# Side-chain swaps in a nanobody designed against a Magnetobacterium nucleotidyltransferase

Target, a Magnetobacterium nucleotidyltransferase: MKDIDRIKQILNESQKELKERFGVTGIGIIGSFARGEQTPESDLDVLVSMDISVSLLEWAGAVNYLSTLLGIKVDVVPVQDIRPELKQTIMQEVIPL

Starting nanobody, numbered sequentially along the chain: QVQLVESGGGPVEAGGSLRLSCAASGRTSSIFAMAWFRQAPGKEREFLSVLGVNGKMTSIADSVKGRFTMSRDPAKITVYLQMNGLKPEDTAVYYCAALTFEEIFDYGSSSSYQDWGQGTQVTVSS

Here is the predicted structure of the unmutated complex.
């Protein structure tokens, strides 16, 4: 299982590719990894900003790319898709890169 | 609406120090982070530093790294910019701005901020 620092390094090194291929213009870690509560079975939850024109196909591509790159299941959450009831929780935990 | 009030600017000799303050009031629950910008005559606003309310969001511009430090009062929505080793090229109007969560990844752009203070003048003499 990769630790949070290694995950941050890999994501930072991939930001150019993420932008060019998938329209990802910003990325942050949320969820159990951000809280230090992850288990070996935990998914990595990432918060992203994406170009306004991003399609569902591009979103799915980003999910697959990140999951392959990191060797763990990655859930990609666009900032604009955050449910209002979760916003305060995410604000408190997010680790922006 | 959020109101931001900067203070602490003024004249200072090169090599000197100043501490700027920015107090937020009004609808402060919408604030995710606070930032400092500056604008020299004839130039665009320059990002200096940002500090998030969760303590995990911090950034400082390379041009001032090692000389400027941003901090906050844990009891209030107040942030500070400690400026050391001031140079004549630091002369500018310094602005405080508030960032909402929706703009979390665009904190370096002045266009991402809707709430600004009136600014405080810092003038560094040689």
């Amino acid at each position: 299982m990769k630790d949070i620092d290694r995950i941050k390094q890999i994501l930072n090194e991939s930001q150019k590719e993420l932008k060019e291929r998938f329209g990802v213009t910003g990325i942050g870690i949320i969820g159990s990894f951000a809280r230090g509560e992850q288990t070996p079975e935990s998914d990595l939850d990432v918060l992203v900003s994406m170009d306004i024109s991003v399609s569902l196909l591009e979103w799915a591509g980003a999910v697959n790319y990140l999951s392959t790159l990191l060797g763990i299941k990655v859930d990609v959450v666009p900032v604009q898709d955050i449910r209002p009831e979760l916003k305060q929780t995410i604000m408190q935990e997010v680790i922006p890169l | 609406q959020v109101q931001l009030v900067e203070s602490g600017g003024g004249p200072v000799e090169a090599g000197g120090s100043l501490r700027l303050s920015c107090a937020a009031s009004g609808r402060t629950s919408s604030i995710f982070a606070m930032a400092w910008f500056r604008q020299a005559p004839g130039k665009e606003r320059e990002f200096l530093s940002v500090l998030g309310v969760n303590g995990k969001m911090t950034s400082i511009a390379d041009s001032v790294k090692g000389r400027f430090t941003m901090s906050r009062d844990p009891a209030k929505i107040t942030v500070y910019l400690q400026m050391n080793g001031l140079k004549p090229e630091d002369t500018a109007v310094y602005y405080c701005a508030a960032l909402t969560f929706e703009e979390i990844f665009d904190y370096g752009s002045s266009s991402s901020y809707q709430d600004w203070g009136q600014g405080t003048q810092v003038t560094v003499s040689s």

All structures and binding effects here are computed, and would need experiments to confirm them.

## 1. F32M+I104W

The first round tests F32M+I104W, and predicted affinity for the target worsens sharply. In the starting design, the binder's F32 (CDR1) packs against target M91 and V94, while its I104 (CDR3) rests on target V94 and P96. The variant yields no reliable pose. Losing a flat ring and adding a bulky one could each disturb this hydrophobic patch, but their effects cannot be separated. The starting design remains the template, the best design so far and the base for further swaps.

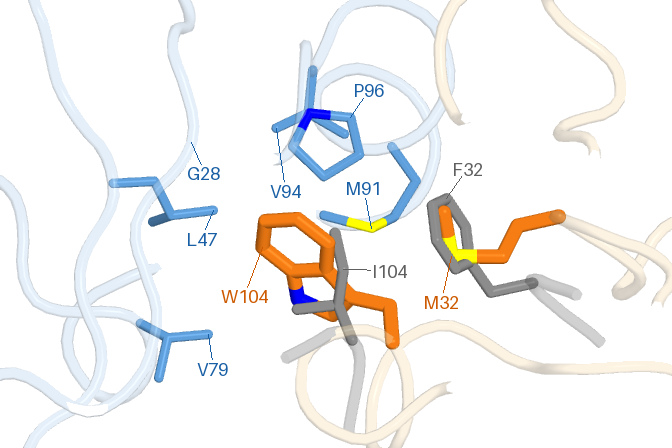
F32M+I104W near target M91, V94 and P96, with old side chains in gray, new ones in orange and target residues in blue. In every panel, a dashed line is a polar contact in that particular model; the text goes by what most predictions agree on, which may be fewer bonds.

## 2. F32R+N54Y

The predicted verdict on F32R+N54Y is greatly reduced binding. The template's N54, in CDR2, hydrogen-bonds to the backbone of target M91 and V94 and lies against Q92. Tyrosine lacks its compact amide, and arginine brings a charge to the nonpolar contact made by binder F32. Either could be responsible, and no dependable pose emerges to tell them apart. Neither swap is kept.

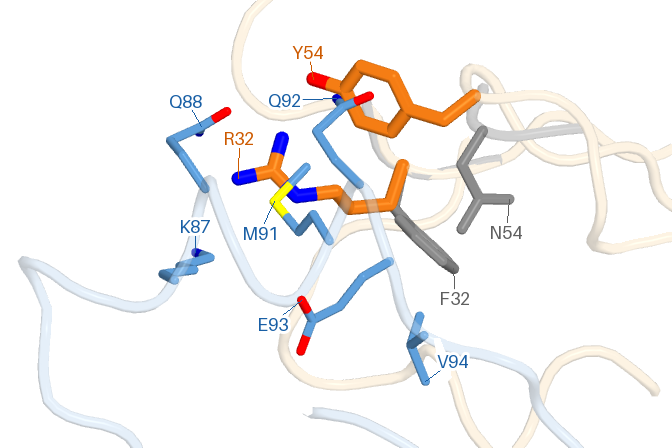
F32R+N54Y laid onto the earlier design's pose, near target M91, Q92, E93 and V94.

## 3. F105W

In the F105W variant, the modelled bond with the target is weaker than in the template. Binder F105, in CDR3, covers target strand residues G26, I27, G28, L47, V48 and S49, along with V79 and P96. Tryptophan adds a hydrogen bond to S49 but gives up V48 and V79. Binder F32 gains target P96, while binder I104 loses target V94. The larger ring appears to fit this surface less well, so phenylalanine stays.

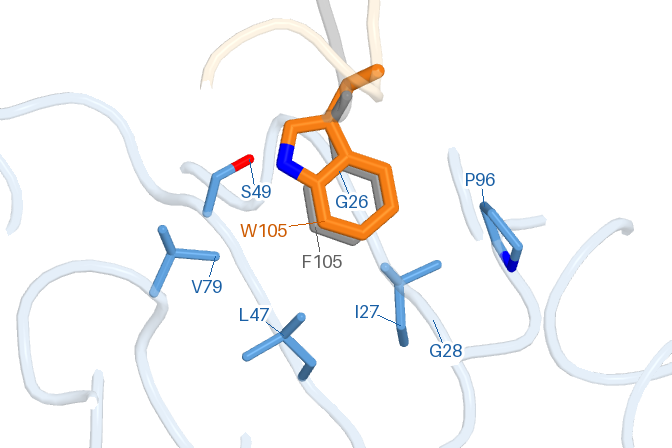
F105W beside target G26, I27, G28, L47, S49, V79 and P96.

## 4. V53N+T100P

According to the structural model, V53N+T100P increases binding to the target. Neither binder position, 53 in CDR2 or 100 in CDR3, touches the target steadily before or after, so contacts do not explain the gain. Both sit next to interface residues of the binder, N54 and F101, and may influence loop shape, as proline often does. Neither swap can be credited alone, and both enter the template.

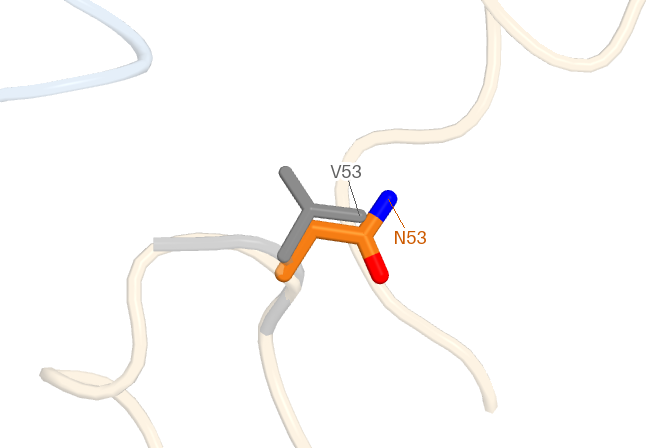
V53N, with no target residue close enough to be drawn.

## 5. F32Y

With F32Y in place, the binder is predicted to underperform the template. Tyrosine keeps the packing against target M91 and V94, and binder N54 even gains a hydrogen bond to the target's Q92 backbone. These contacts do not account for the decline. One possibility is that the added hydroxyl is poorly accommodated beside a nonpolar patch. F32 is retained.

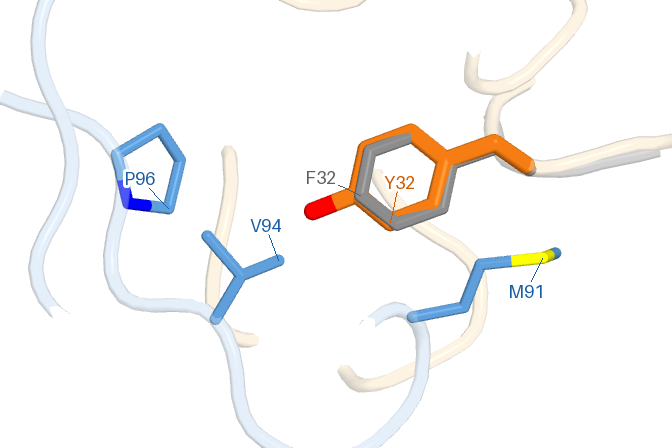
F32Y near target M91, V94 and P96.

## 6. S30D

This round tests S30D, and predicted affinity improves. The serine, in CDR1, has no steady target contact, whereas aspartate forms a salt bridge with K87 on a target helix. Binder S29 also gains a backbone hydrogen bond to target Q88, although binder F101 loses contact with target I82. A second acidic partner for K87, which already pairs with binder E102, plausibly helps anchor CDR1. S30D joins V53N+T100P in the template.

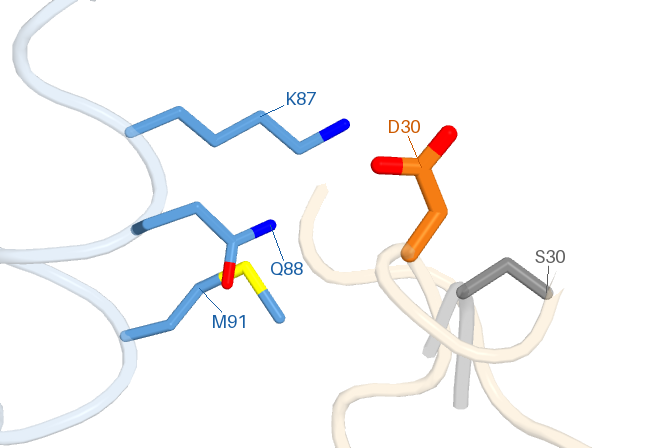
S30D near target K87, Q88 and M91.

## 7. D30E+K56D

For D30E+K56D, the computed verdict is much reduced binding. Glutamate preserves the salt bridge to target K87. In CDR2, however, K56 had hydrogen-bonded to the backbone of target E93, and aspartate only grazes V94, I95 and P96. A new bond from binder N54 to the target's Q92 backbone does not compensate. K56D is the likelier cause, since a short acid cannot donate to a backbone carbonyl and may be repelled by E93, but it is not tested alone. Both swaps are dropped.

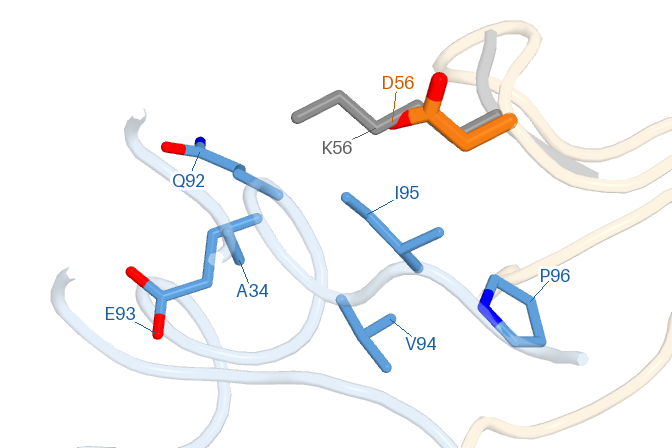
K56D near target E93, V94, I95 and P96.

## 8. F105Y

The F105Y variant is expected to bind far more weakly than the template. The pose shifts: tyrosine keeps target G26 and I27 but leaves G28, L47, V48, V79 and P96 for Q15, V24 and T25, with a backbone-to-backbone hydrogen bond to T25. Binder F101 loses target K87 and I90, and binder S29 loses Q88, despite a few new contacts elsewhere. The original site seems to have little tolerance for a ring that is longer and more polar. The template is unchanged.

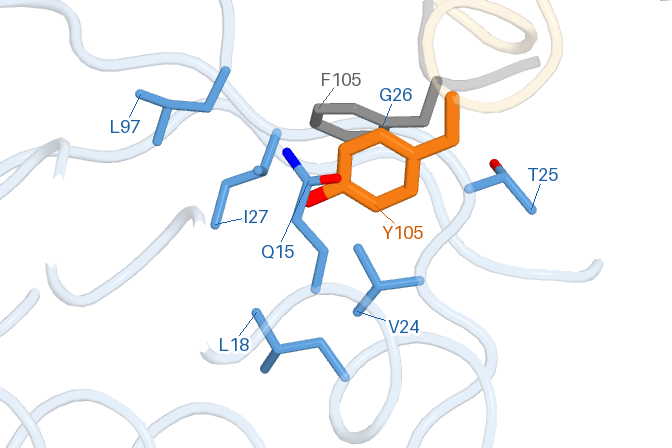
F105Y near target Q15, V24, T25, G26 and I27, with the old binder laid onto the new pose.

## 9. G52T+G108R

In the model, G52T+G108R leaves binding essentially unaffected. Neither glycine contacts the target steadily. T52, in CDR2, just brushes target P96, and R108, in CDR3, finds no lasting partner. Binder F32 also picks up P96. These peripheral positions appear to accept larger side chains without benefit, and the swaps are not carried forward.

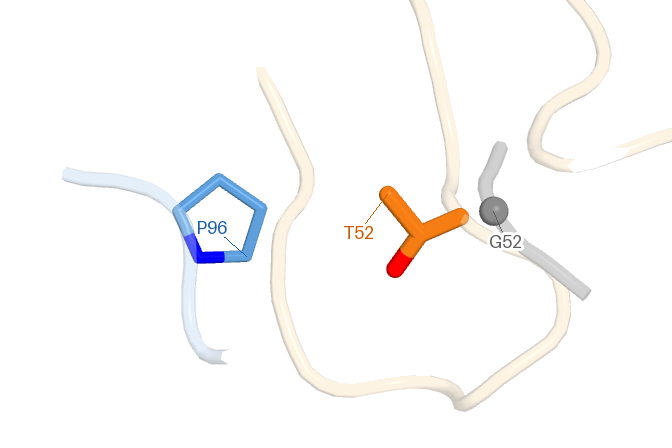
G52T beside target P96.

## 10. T58I+Q114D

With T58I+Q114D, the binder's predicted affinity falls far below the template's. Position 58, in CDR2, goes from no steady contact to packing against target P96, while position 114, in CDR3, has none in either form. Meanwhile, binder N54 trades its hydrogen bonds to the target backbone at M91 and V94 for one at Q92, and binder K56 loses its bond to E93. The added packing seems a poor exchange for that network, though the disruption cannot be assigned to one swap. Neither is adopted.

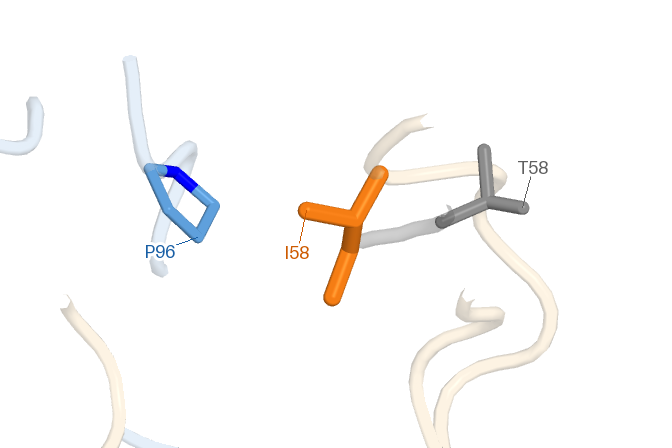
T58I beside target P96.

## 11. N54M

The swap in this round is N54M, and computed affinity worsens greatly. Methionine lies against target M91 and Q92 but cannot reproduce asparagine's hydrogen bonds to the M91 and V94 backbone. As a single swap, it suggests that this stretch of the target needs a well-placed polar partner more than extra hydrophobic contact. N54 stays.

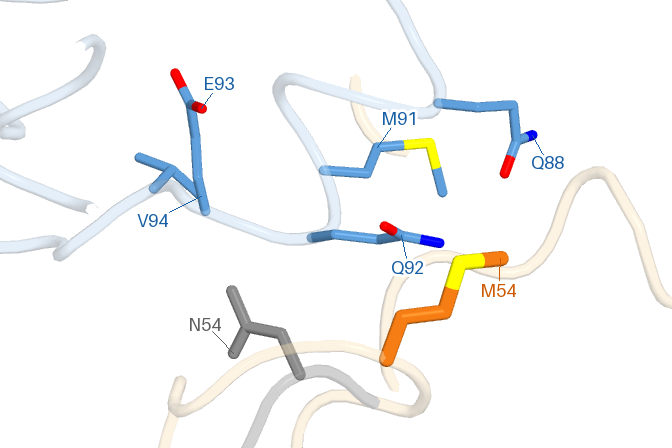
N54M near target M91, Q92 and V94.

## 12. I31R+F105Q

The modelled verdict on I31R+F105Q is a large loss of binding. In CDR1, I31 only skims target M91, and arginine makes no steady contact. Glutamine at binder position 105 abandons the phenylalanine site for target Q15 and T25. The pose shifts, with binder F101 moving from target K87 and I90 toward G26 and I27, and binder S29 releasing Q88. The resemblance to F105Y points to loss of the nonpolar ring, although I31R may contribute. Both swaps are discarded.

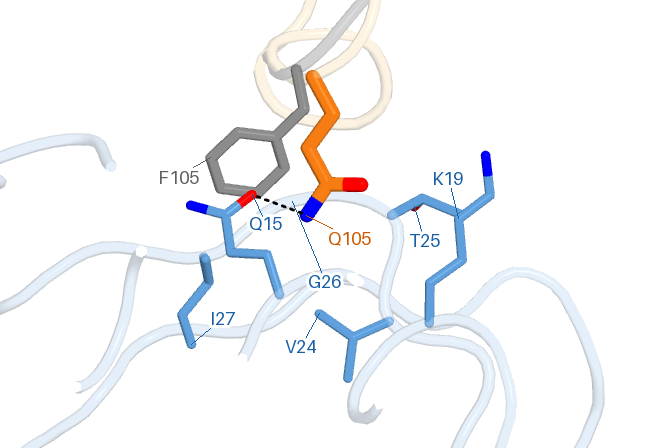
F105Q near target Q15, T25, G26 and I27, with the old binder laid onto the new pose.

## 13. E102W+F105Y

In the E102W+F105Y variant, the predicted bond with the target is much weaker than in the template. Binder position 102, in CDR3, exchanges its salt bridge with target K87 for a backbone hydrogen bond to T25. Y105 again settles on target Q15, V24, T25, G26 and I27 in a shifted pose, and the same contacts of binder S29 and F101 are lost. F105Y alone produces a similar shift and decline, and E102W does not rescue it. The template stands.

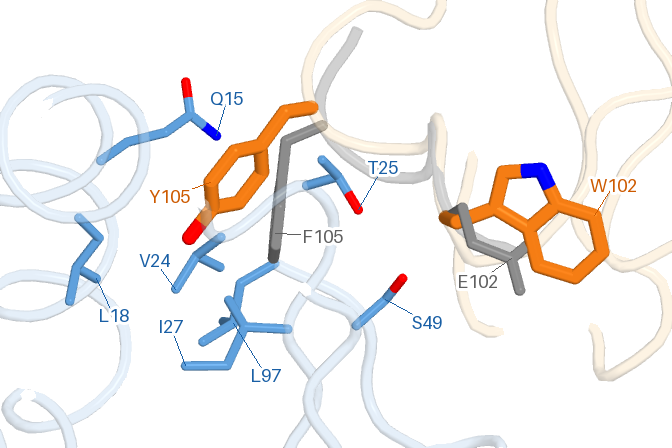
E102W+F105Y near target Q15, V24, T25 and I27, with the old binder laid onto the new pose.

## 14. F32I+F101N

The structural model indicates that F32I+F101N sharply decreases binding. The template's F101, in CDR3, packs against target L47 and the helical residues K87, I90 and M91, sharing M91 with binder F32. Replacing both rings with smaller side chains, one of them polar, leaves no trustworthy pose. The pair probably strips too much hydrophobic cover from around M91, though each swap's share is unknown. Both phenylalanines are kept.

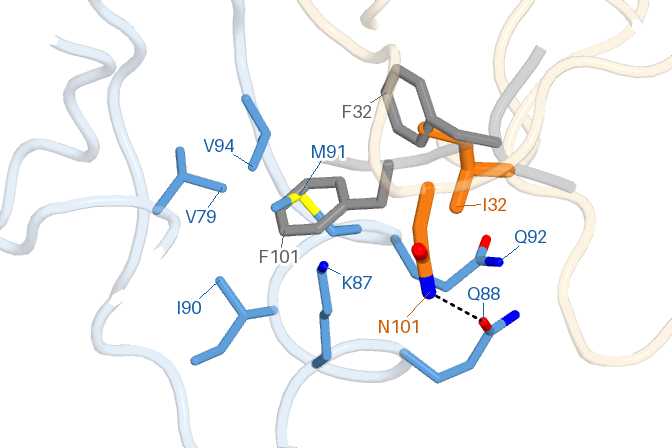
F32I+F101N near target K87, I90, M91 and V94.

## 15. N54R

Carrying N54R, the binder is expected to underperform the template by a wide margin. Arginine still touches target Q92 but loses the hydrogen bonds to the M91 and V94 backbone. Since arginine is a capable donor, polarity alone appears insufficient. Together with N54M, this suggests that the short reach and geometry of the asparagine amide matter. The swap is not adopted.

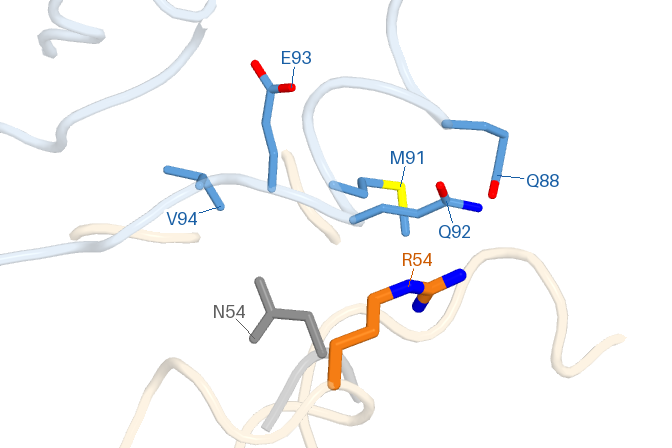
N54R near target M91, Q92 and V94.

## 16. I31P+F101R

This round pairs I31P+F101R, and predicted affinity drops steeply. No reliable pose is obtained. Arginine would put a positive charge where binder F101 meets target L47, I90, M91 and the like-charged K87. Proline replaces only a faint contact with M91, but could distort CDR1 between binder D30 and F32. Either explanation is plausible, and neither swap is retained.

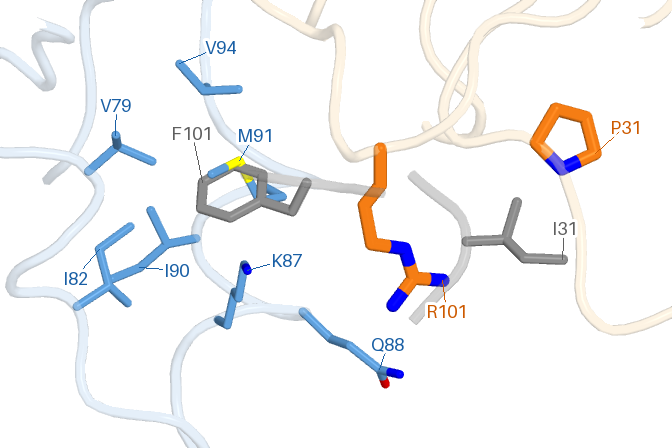
I31P+F101R near target K87, I90 and M91.

## 17. E102W

On E102W alone, the computed verdict is reduced binding. Tryptophan packs against target V79 and K87, replacing glutamate's salt bridge to K87. The decline is smaller than for E102W+F105Y. As with S30D, the result suggests that this target lysine is better served by an acidic partner. E102 remains.

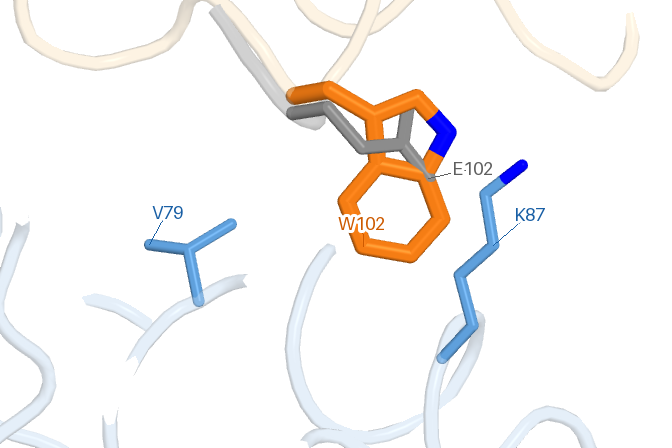
E102W beside target V79 and K87.

## 18. S29L

The S29L variant is predicted to bind about as strongly as the template. Binder position 29, in CDR1, keeps its hydrogen bond to target Q88. That bond comes from the binder's backbone, which probably explains why the side chain matters little. The swap is not carried forward.

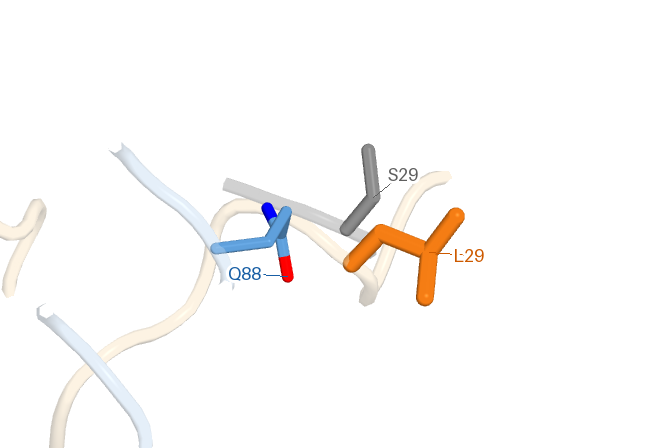
S29L beside target Q88.

## The resulting design and what the target favors

The best design is the template reached in round 6, carrying S30D+V53N+T100P. Its predicted binding is far better than that of the starting nanobody, and its interface is modelled with confidence.

Final sequence: QVQLVESGGGPVEAGGSLRLSCAASGRTSDIFAMAWFRQAPGKEREFLSVLGNNGKMTSIADSVKGRFTMSRDPAKITVYLQMNGLKPEDTAVYYCAALPFEEIFDYGSSSSYQDWGQGTQVTVSS

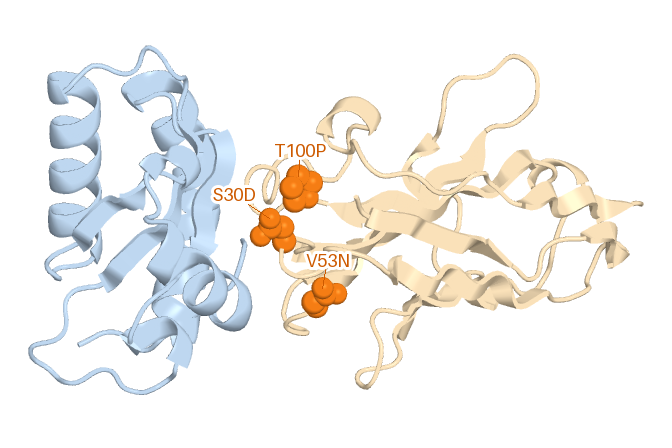
The whole final complex, with the target in pale blue, the binder in pale orange and side chains that differ from the start as orange spheres.

The predictions favor a hydrophobic core built on three binder phenylalanines. F105 covers the target strands at G26 to G28, L47 and V48, reaching V79 and P96. F101 meets target L47, K87, I90 and M91, and F32 meets M91 and V94. Binder M57 and I104 add packing around target P96. Even aromatic replacements fare worse at binder positions 32 and 105, while the evidence for F101 and I104 comes only from paired swaps.

Around this core, the predictions favor specific polar partners. Target K87 suits acids at binder positions 30 and 102. The target backbone from M91 to V94 suits the short amide of binder N54 and, less certainly, a donor such as K56. Binder N53 and P100 help as a pair without steady target contact, whereas the swaps tried at binder positions 29, 52 and 108 make little difference.

The changes to avoid, on these predictions, are added bulk or polarity at the core phenylalanines, long side chains at binder position 54, and extra packing gained at the cost of a salt bridge to target K87 or hydrogen bonds to the target backbone.